# Design review: a minibinder against a Phytophthora rubi Crinkler protein

The surface covered by the binder comprised a helical patch with acidic side chains beside a tryptophan, an extended stretch rich in isoleucine and valine, and a helix near the end of the chain. It belonged to the Crinkler effector protein N-terminal domain-containing protein of Phytophthora rubi.

Target sequence: MVEISLKCAIVGQPGTFDVTTDDGKKVSVLKKEIKSDNSTTITCDTKDLKLFLAKKDGEWMRDVDPAVLELREGWVHPDVQTLIDGKRMWETRTIRDVLEENHMTTPQSSQVHVLVVVPTAIVIDVGGDEYESICTRELRYYKQRGNLIKVQHT

Starting binder, 91 residues: SPELTKEQAEKFVKALIKIARKFSYRSEFKELKREVESLMKAGRYTEAVALAIERIIGSKRFKQAKMIELNGVIITPEILKRARLSMLRPN

A model of the two together, with the target as the first chain:
């Protein structure tokens, strides 16, 4: 099996990180490697991660692409949104199979390869009692009707 | 619903800007910040908060979200929509 280095980005979070792995491993193993490297920021179950090839116009997205520059700053450019609305990497496929099926060339260091989508509960710490009071009043109404998922404490 | 004070609106705007940062395209976010700042400077506090909420709930990524957590409570996007309506209704 061939060693590969994949530059990964968590969509909506600044920065990128590299994962060195084996192209014979399944995408499910790649998800475990990604979560292991980011265990403080990825708190969801590994199976809920969604991975996407950073493919634009038949090629790996390059570091200098405006969409990648924004991705590194934690923005979601429309080009990235289009990718993550599309076909994900199936977890039962090997990394090699995914690359071959999509006609991807060997990953290079000047590129971004994998977009990571984490199912998000957006934690909002407003510090403001009045906004909390307004939203909490609506939340209590909705909660009383049995329609809410909640976290009881911090 | 009484008009928000400056202090109340500043706290809401701070929170809503954090949400908008997560859901908006960069250019849309920059435009929202400018519009909110203009309304806040003009003393139009409730309008600034309502505009920020409207832009968040109208965004594609927010519409795709299944849940958000607000100060330790997980809520749906529908709750944020109701909060906007609550701000815009007379008492």

All structures and binding effects described here were computed, and none was measured.

At the helical patch, binder Arg21 and Arg26 met target Glu73 and Trp75, while binder Lys60 and Gln64 met target Gln81 and Asp85. Binder Glu69 and Asn71 paired with the backbone of the extended stretch at target Ile122 and Ile124. Each step made substitutions in the parent sequence, meaning the best binder up to that point.

## Strand 1 and the patch around target Trp75

In step 1, swapping in L70V left predicted binding about the same. On strand 1, binder Leu70 had rested against target Ile124 and Tyr131, and valine kept both while adding target Val126. Either hydrophobic side chain appeared to serve, and the parent sequence was kept.

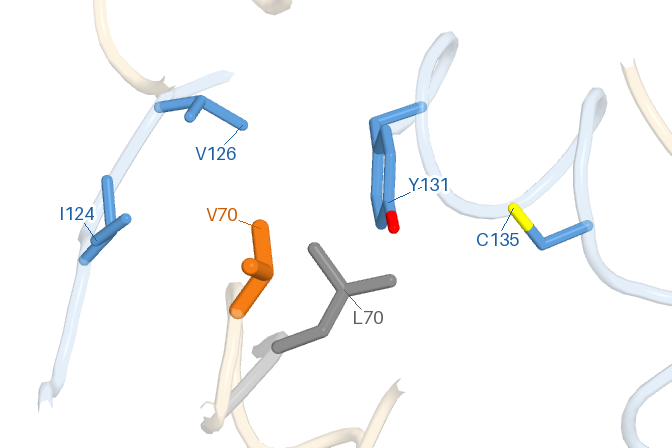
L70V, with the old side chain in gray, the new one in orange, and target Ile124, Val126, Tyr131 and Cys135 in blue. The close-ups each come from a single predicted structure, whose polar contacts are dashed; some don't hold up in repeat predictions, and the text doesn't count them.

Step 2, R21S/F23Y/R26Y, was predicted to be far worse. The variant could not be placed reliably on the target, so its contacts were unknown. In the parent sequence, binder Phe23 had touched target Ile122, and both arginines had engaged target Glu73 and Trp75. Removing positive charges from an acidic patch was a plausible cause, though the substitutions were not separated here.

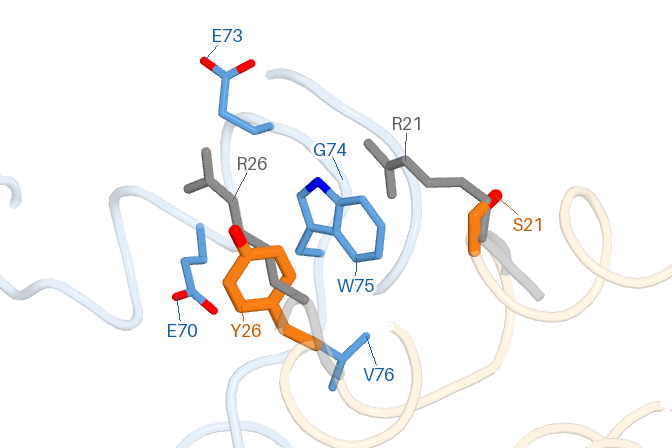
R26Y and R21S beside target Glu70, Glu73, Gly74, Trp75 and Val76.

After R26Y alone, in step 3, modelled binding was weaker than that of the parent sequence. On binder helix 2, tyrosine still lay against target Glu70 and Trp75 but lost arginine's salt bridge to target Glu73. This suggested that the position needed charge as well as bulk.

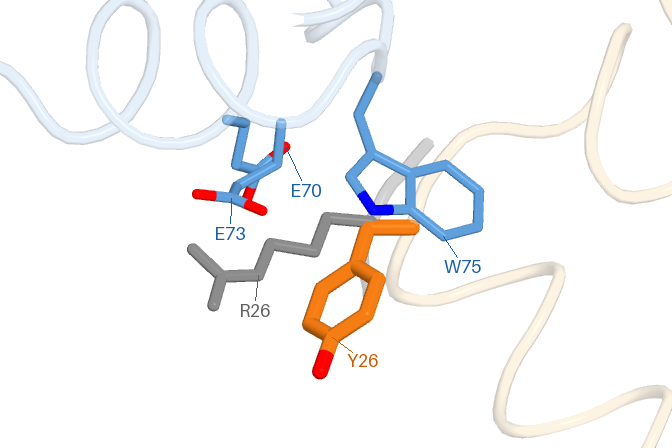
R26Y beside target Glu70, Glu73 and Trp75.

In step 4, R21K produced a weaker predicted binder. Lysine on binder helix 1 retained the charge and the contact with target Trp75, but the hydrogen bond to the backbone of target Glu73 disappeared and the binder shifted. Arginine's guanidinium group probably supplied a reach and geometry that charge alone could not replace.

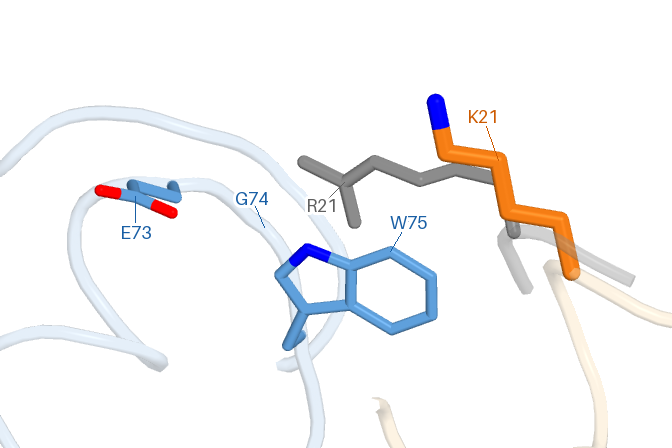
R21K beside target Glu73, Gly74 and Trp75.

## Helix 1 along the hydrophobic stretch

For step 5, F12H/A15V/R26K, the prediction in a word was better, and this became the parent sequence. Binder Ala15 had touched only target Val126, whereas valine also reached target Glu130 and Ile134. Binder His12 met target Ser133, where phenylalanine had met Ile134, and binder Lys26 preserved the salt bridge to target Glu73. Fuller packing at position 15 may have helped, but no substitution could be credited individually.

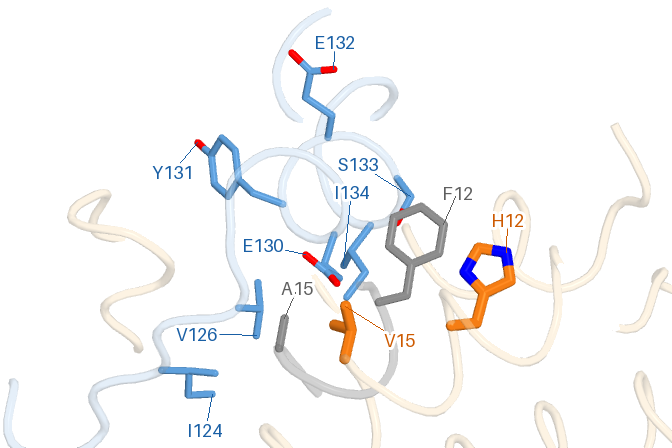
A15V and F12H with target Val126, Glu130, Ser133, Ile134 and their neighbours.

Computed binding after V15E, in step 6, fell below that of the parent sequence. Valine's contacts with target Val126, Glu130 and Ile134 gave way to glancing ones with Asp125, Val126 and Gly127, and the binder moved. A carboxylate was probably ill suited to a hydrophobic spot flanked by acids.

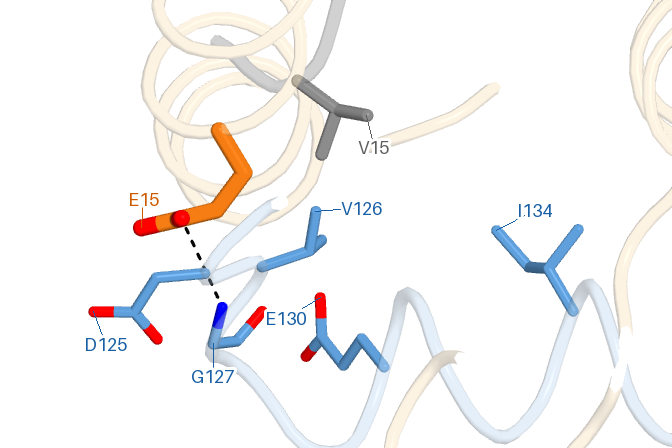
V15E with target Asp125, Val126, Gly127, Glu130 and Ile134.

Introducing V15L/I19F/K60R in step 7 weakened predicted binding. Binder Leu15 and Phe19 stayed on target Val126 and Ile124, respectively, but both lost target Ile134. Binder Arg60 reproduced lysine's contacts with target Gln81 and Asp85. Suspicion therefore fell on the fit of the larger helix 1 side chains, although neither was tested alone.

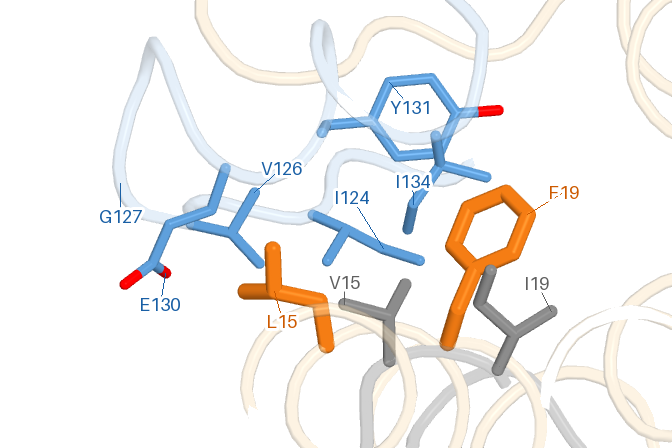
V15L and I19F with target Ile124, Val126, Glu130, Ile134 and their neighbours.

Step 8, I19V/F23L/I75V, came out roughly neutral in prediction and was not carried forward. Binder Val19 kept target Ile124 but lost Ile134, and binder Leu23 took over phenylalanine's contact with target Ile122. On strand 2, binder Val75 settled against target Cys135, which isoleucine had only grazed. Small gains and losses may have cancelled.

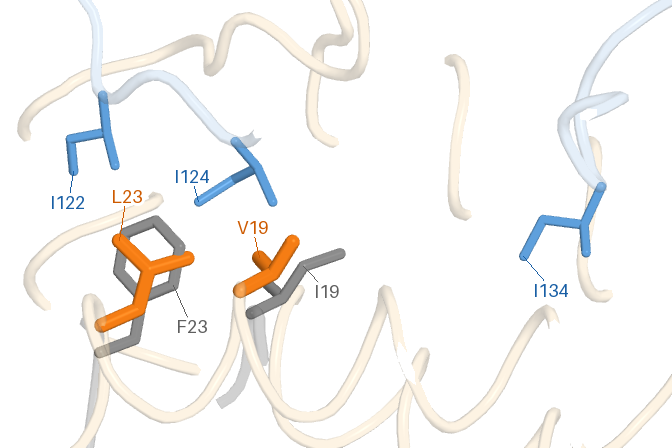
I19V and F23L with target Ile122, Ile124 and Ile134.

## Helix 4, the backbone pairing and the flanking helices

With R61H in step 9, expected binding was poorer than that of the parent sequence. On helix 4, binder Arg61 had leaned on target Val76. Histidine instead hydrogen-bonded to target Gln81, with which binder Lys60 lost contact. The new bond apparently did not repay the lost packing.

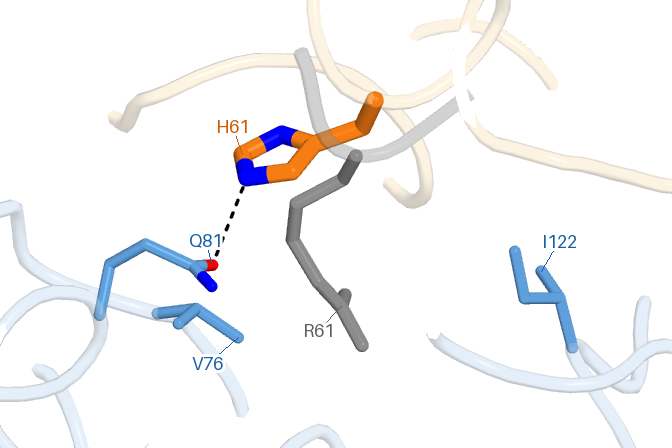
R61H near target Val76, Gln81 and Ile122.

Swapping in I68V at step 10 gave a stronger predicted binder, which became the parent sequence. On strand 1, binder Ile68 had contacted target Ile124, while valine contacted both Ile122 and Ile124. Elsewhere, binder His12, Arg61 and Ile75 gained contacts with target Ile134, Gln81 and Tyr131, respectively. The shorter side chain, still branched in the way strands favor, may have let the surfaces seat more closely.

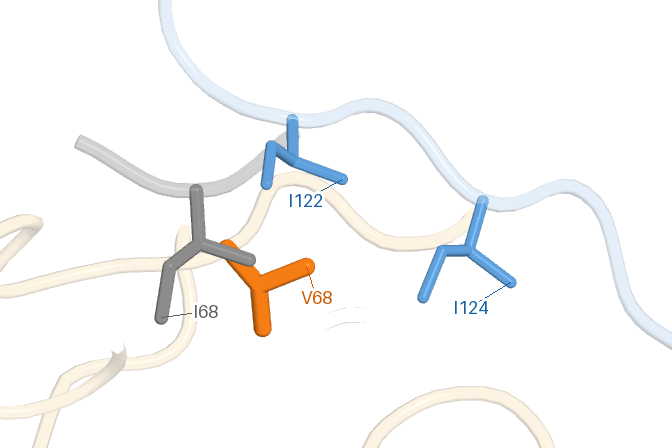
I68V against target Ile122 and Ile124.

The computed verdict on step 11, V15I/N71R/E78S, was worse. Binder Asn71, in the loop after strand 1, had hydrogen-bonded to the backbone of target Ile124 and Val126. Arginine merely touched target Gly127, and the binder was displaced. Binder Ile15 added target Tyr131, while binder Ser78 gave up a marginal contact with target Tyr142. The broken backbone pairing seemed the likeliest cause, though it was not isolated.

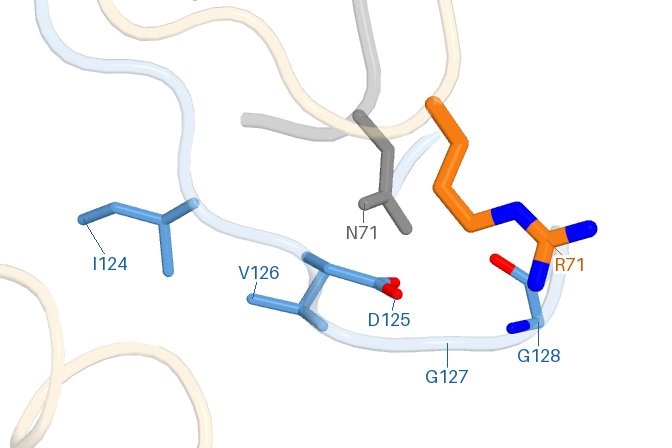
N71R along target Ile124, Asp125, Val126, Gly127 and Gly128.

After R21N/K26E/A83Q in step 12, predicted binding was far below that of the parent sequence, and no dependable bound arrangement emerged. Binder Arg21 and Lys26 had held target Glu73 and Trp75, whereas binder Ala83 on helix 5 had only brushed target Ile134 and Glu138. Shortening position 21 and placing an acid near target Glu70 and Glu73 probably disrupted that patch, but a cost from A83Q could not be excluded.

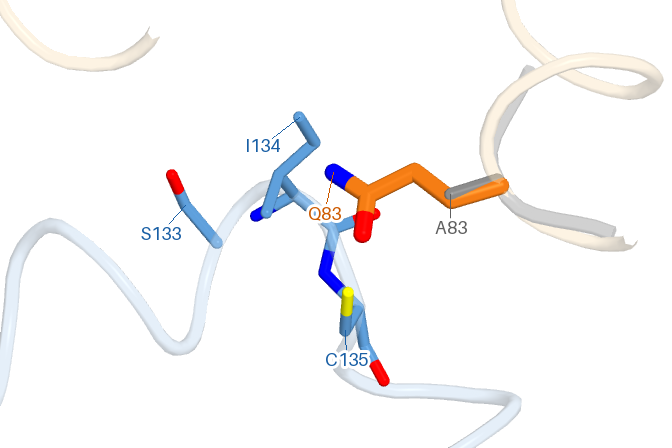
A83Q, overlaid on the earlier design's bound position, with target Ser133, Ile134 and Cys135.

## The strands and helix 1 around target Ile124 and Tyr131

In step 13, L70V strengthened predicted binding and was carried forward. Binder Leu70 had lain against target Ile124, Val126 and Tyr131, while valine only skimmed the first two, so the contacts did not explain the gain. The same substitution had been neutral in step 1, which suggested that its value depended on the changes adopted since.

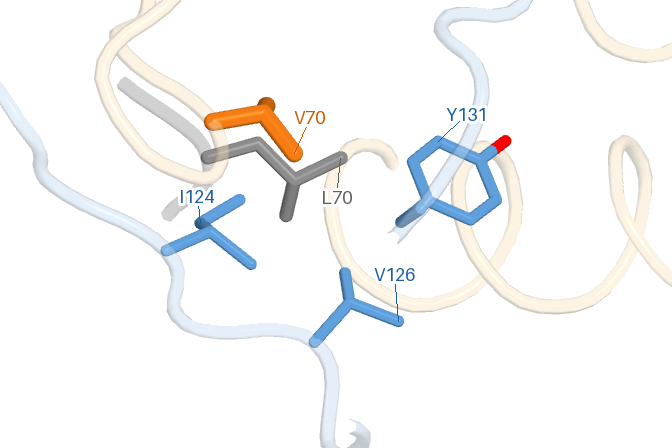
L70V with target Ile124, Val126 and Tyr131.

Step 14, V73R, was in short far worse in prediction. Binder Val73 on strand 2 had made no lasting target contact, and arginine reached target Tyr131. Meanwhile binder Val15 lost that tyrosine, and binder Lys18 and Lys60 lost target Ile124 and Gln81, although other contacts formed. Arginine may have crowded the interface or unsettled the binder's own strand.

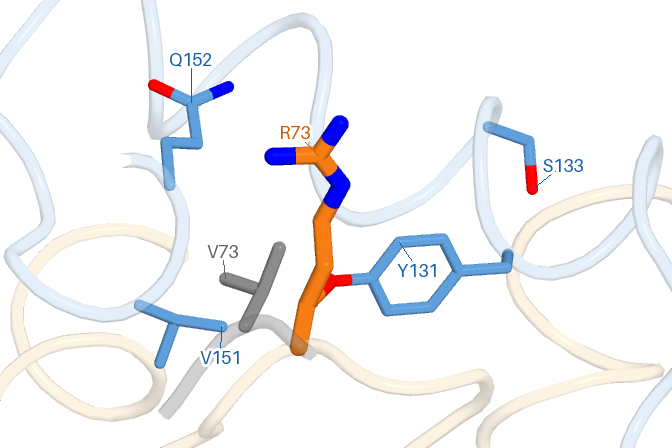
V73R near target Tyr131, Ser133, Val151 and Gln152.

Modelled binding after L16I/K18N/I19V, in step 15, was far weaker than that of the parent sequence. Binder Leu16 and Lys18 had touched target Ile134 and Ile124, respectively, but neither replacement held a steady contact. Binder Val19 kept target Ile124, yet the binder shifted and its Val68 left target Ile122 and Ile124. Together, these helix 1 side chains seemed to help seat the strand.

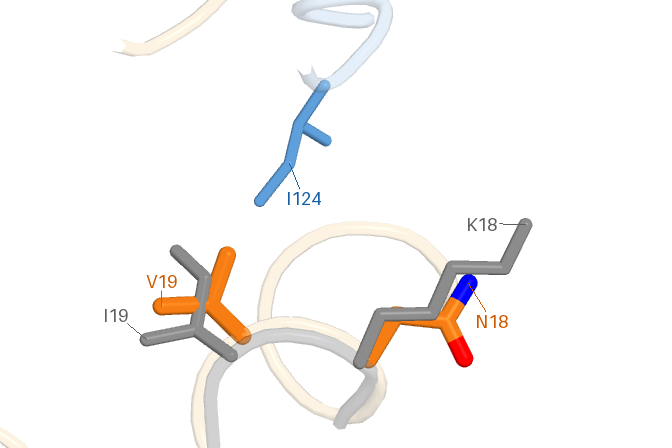
K18N and I19V beside target Ile124, with the old binder overlaid on the new bound position.

## The whole interface

The best design came from step 13 and carried F12H/A15V/R26K/I68V/L70V. It was predicted to bind far better than the starting binder, with a confidently modelled interface.

Final sequence: SPELTKEQAEKHVKVLIKIARKFSYKSEFKELKREVESLMKAGRYTEAVALAIERIIGSKRFKQAKMVEVNGVIITPEILKRARLSMLRPN

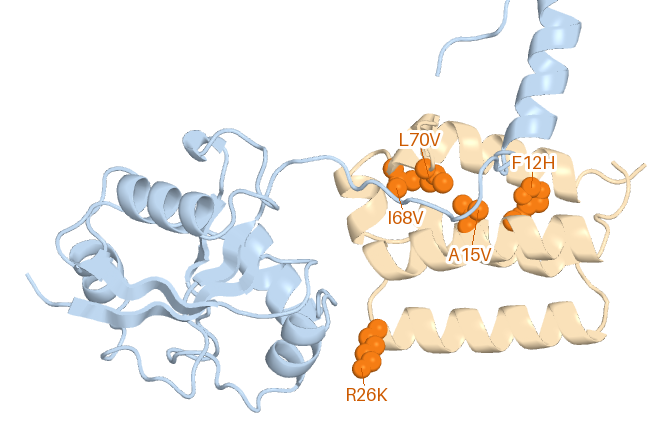
The whole final complex, with the target in pale blue, the binder in pale orange and side chains that differ from the start as orange spheres.

At the patch around target Glu73 and Trp75, the predictions favored arginine at binder position 21 and a positive side chain, lysine or arginine, at 26. Nearby, they favored binder Arg61 over histidine, with binder Lys60 and Gln64 engaging target Gln81 and Asp85.

Along the hydrophobic stretch, they favored backbone pairing through binder Glu69 and Asn71, supported by compact valines at 68 and, in the later background, 70. Binder Val15, Leu16, Lys18 and Ile19 belonged to the preferred helix 1 face, although that evidence came mostly from combined substitutions.

The changes to avoid were an acid at binder position 15, loss of positive charge at 26, replacement of Arg21 even by lysine, and arginine at 73. Less certainly, the predictions also disfavored bulkier side chains at 15 and 19 and replacement of Asn71.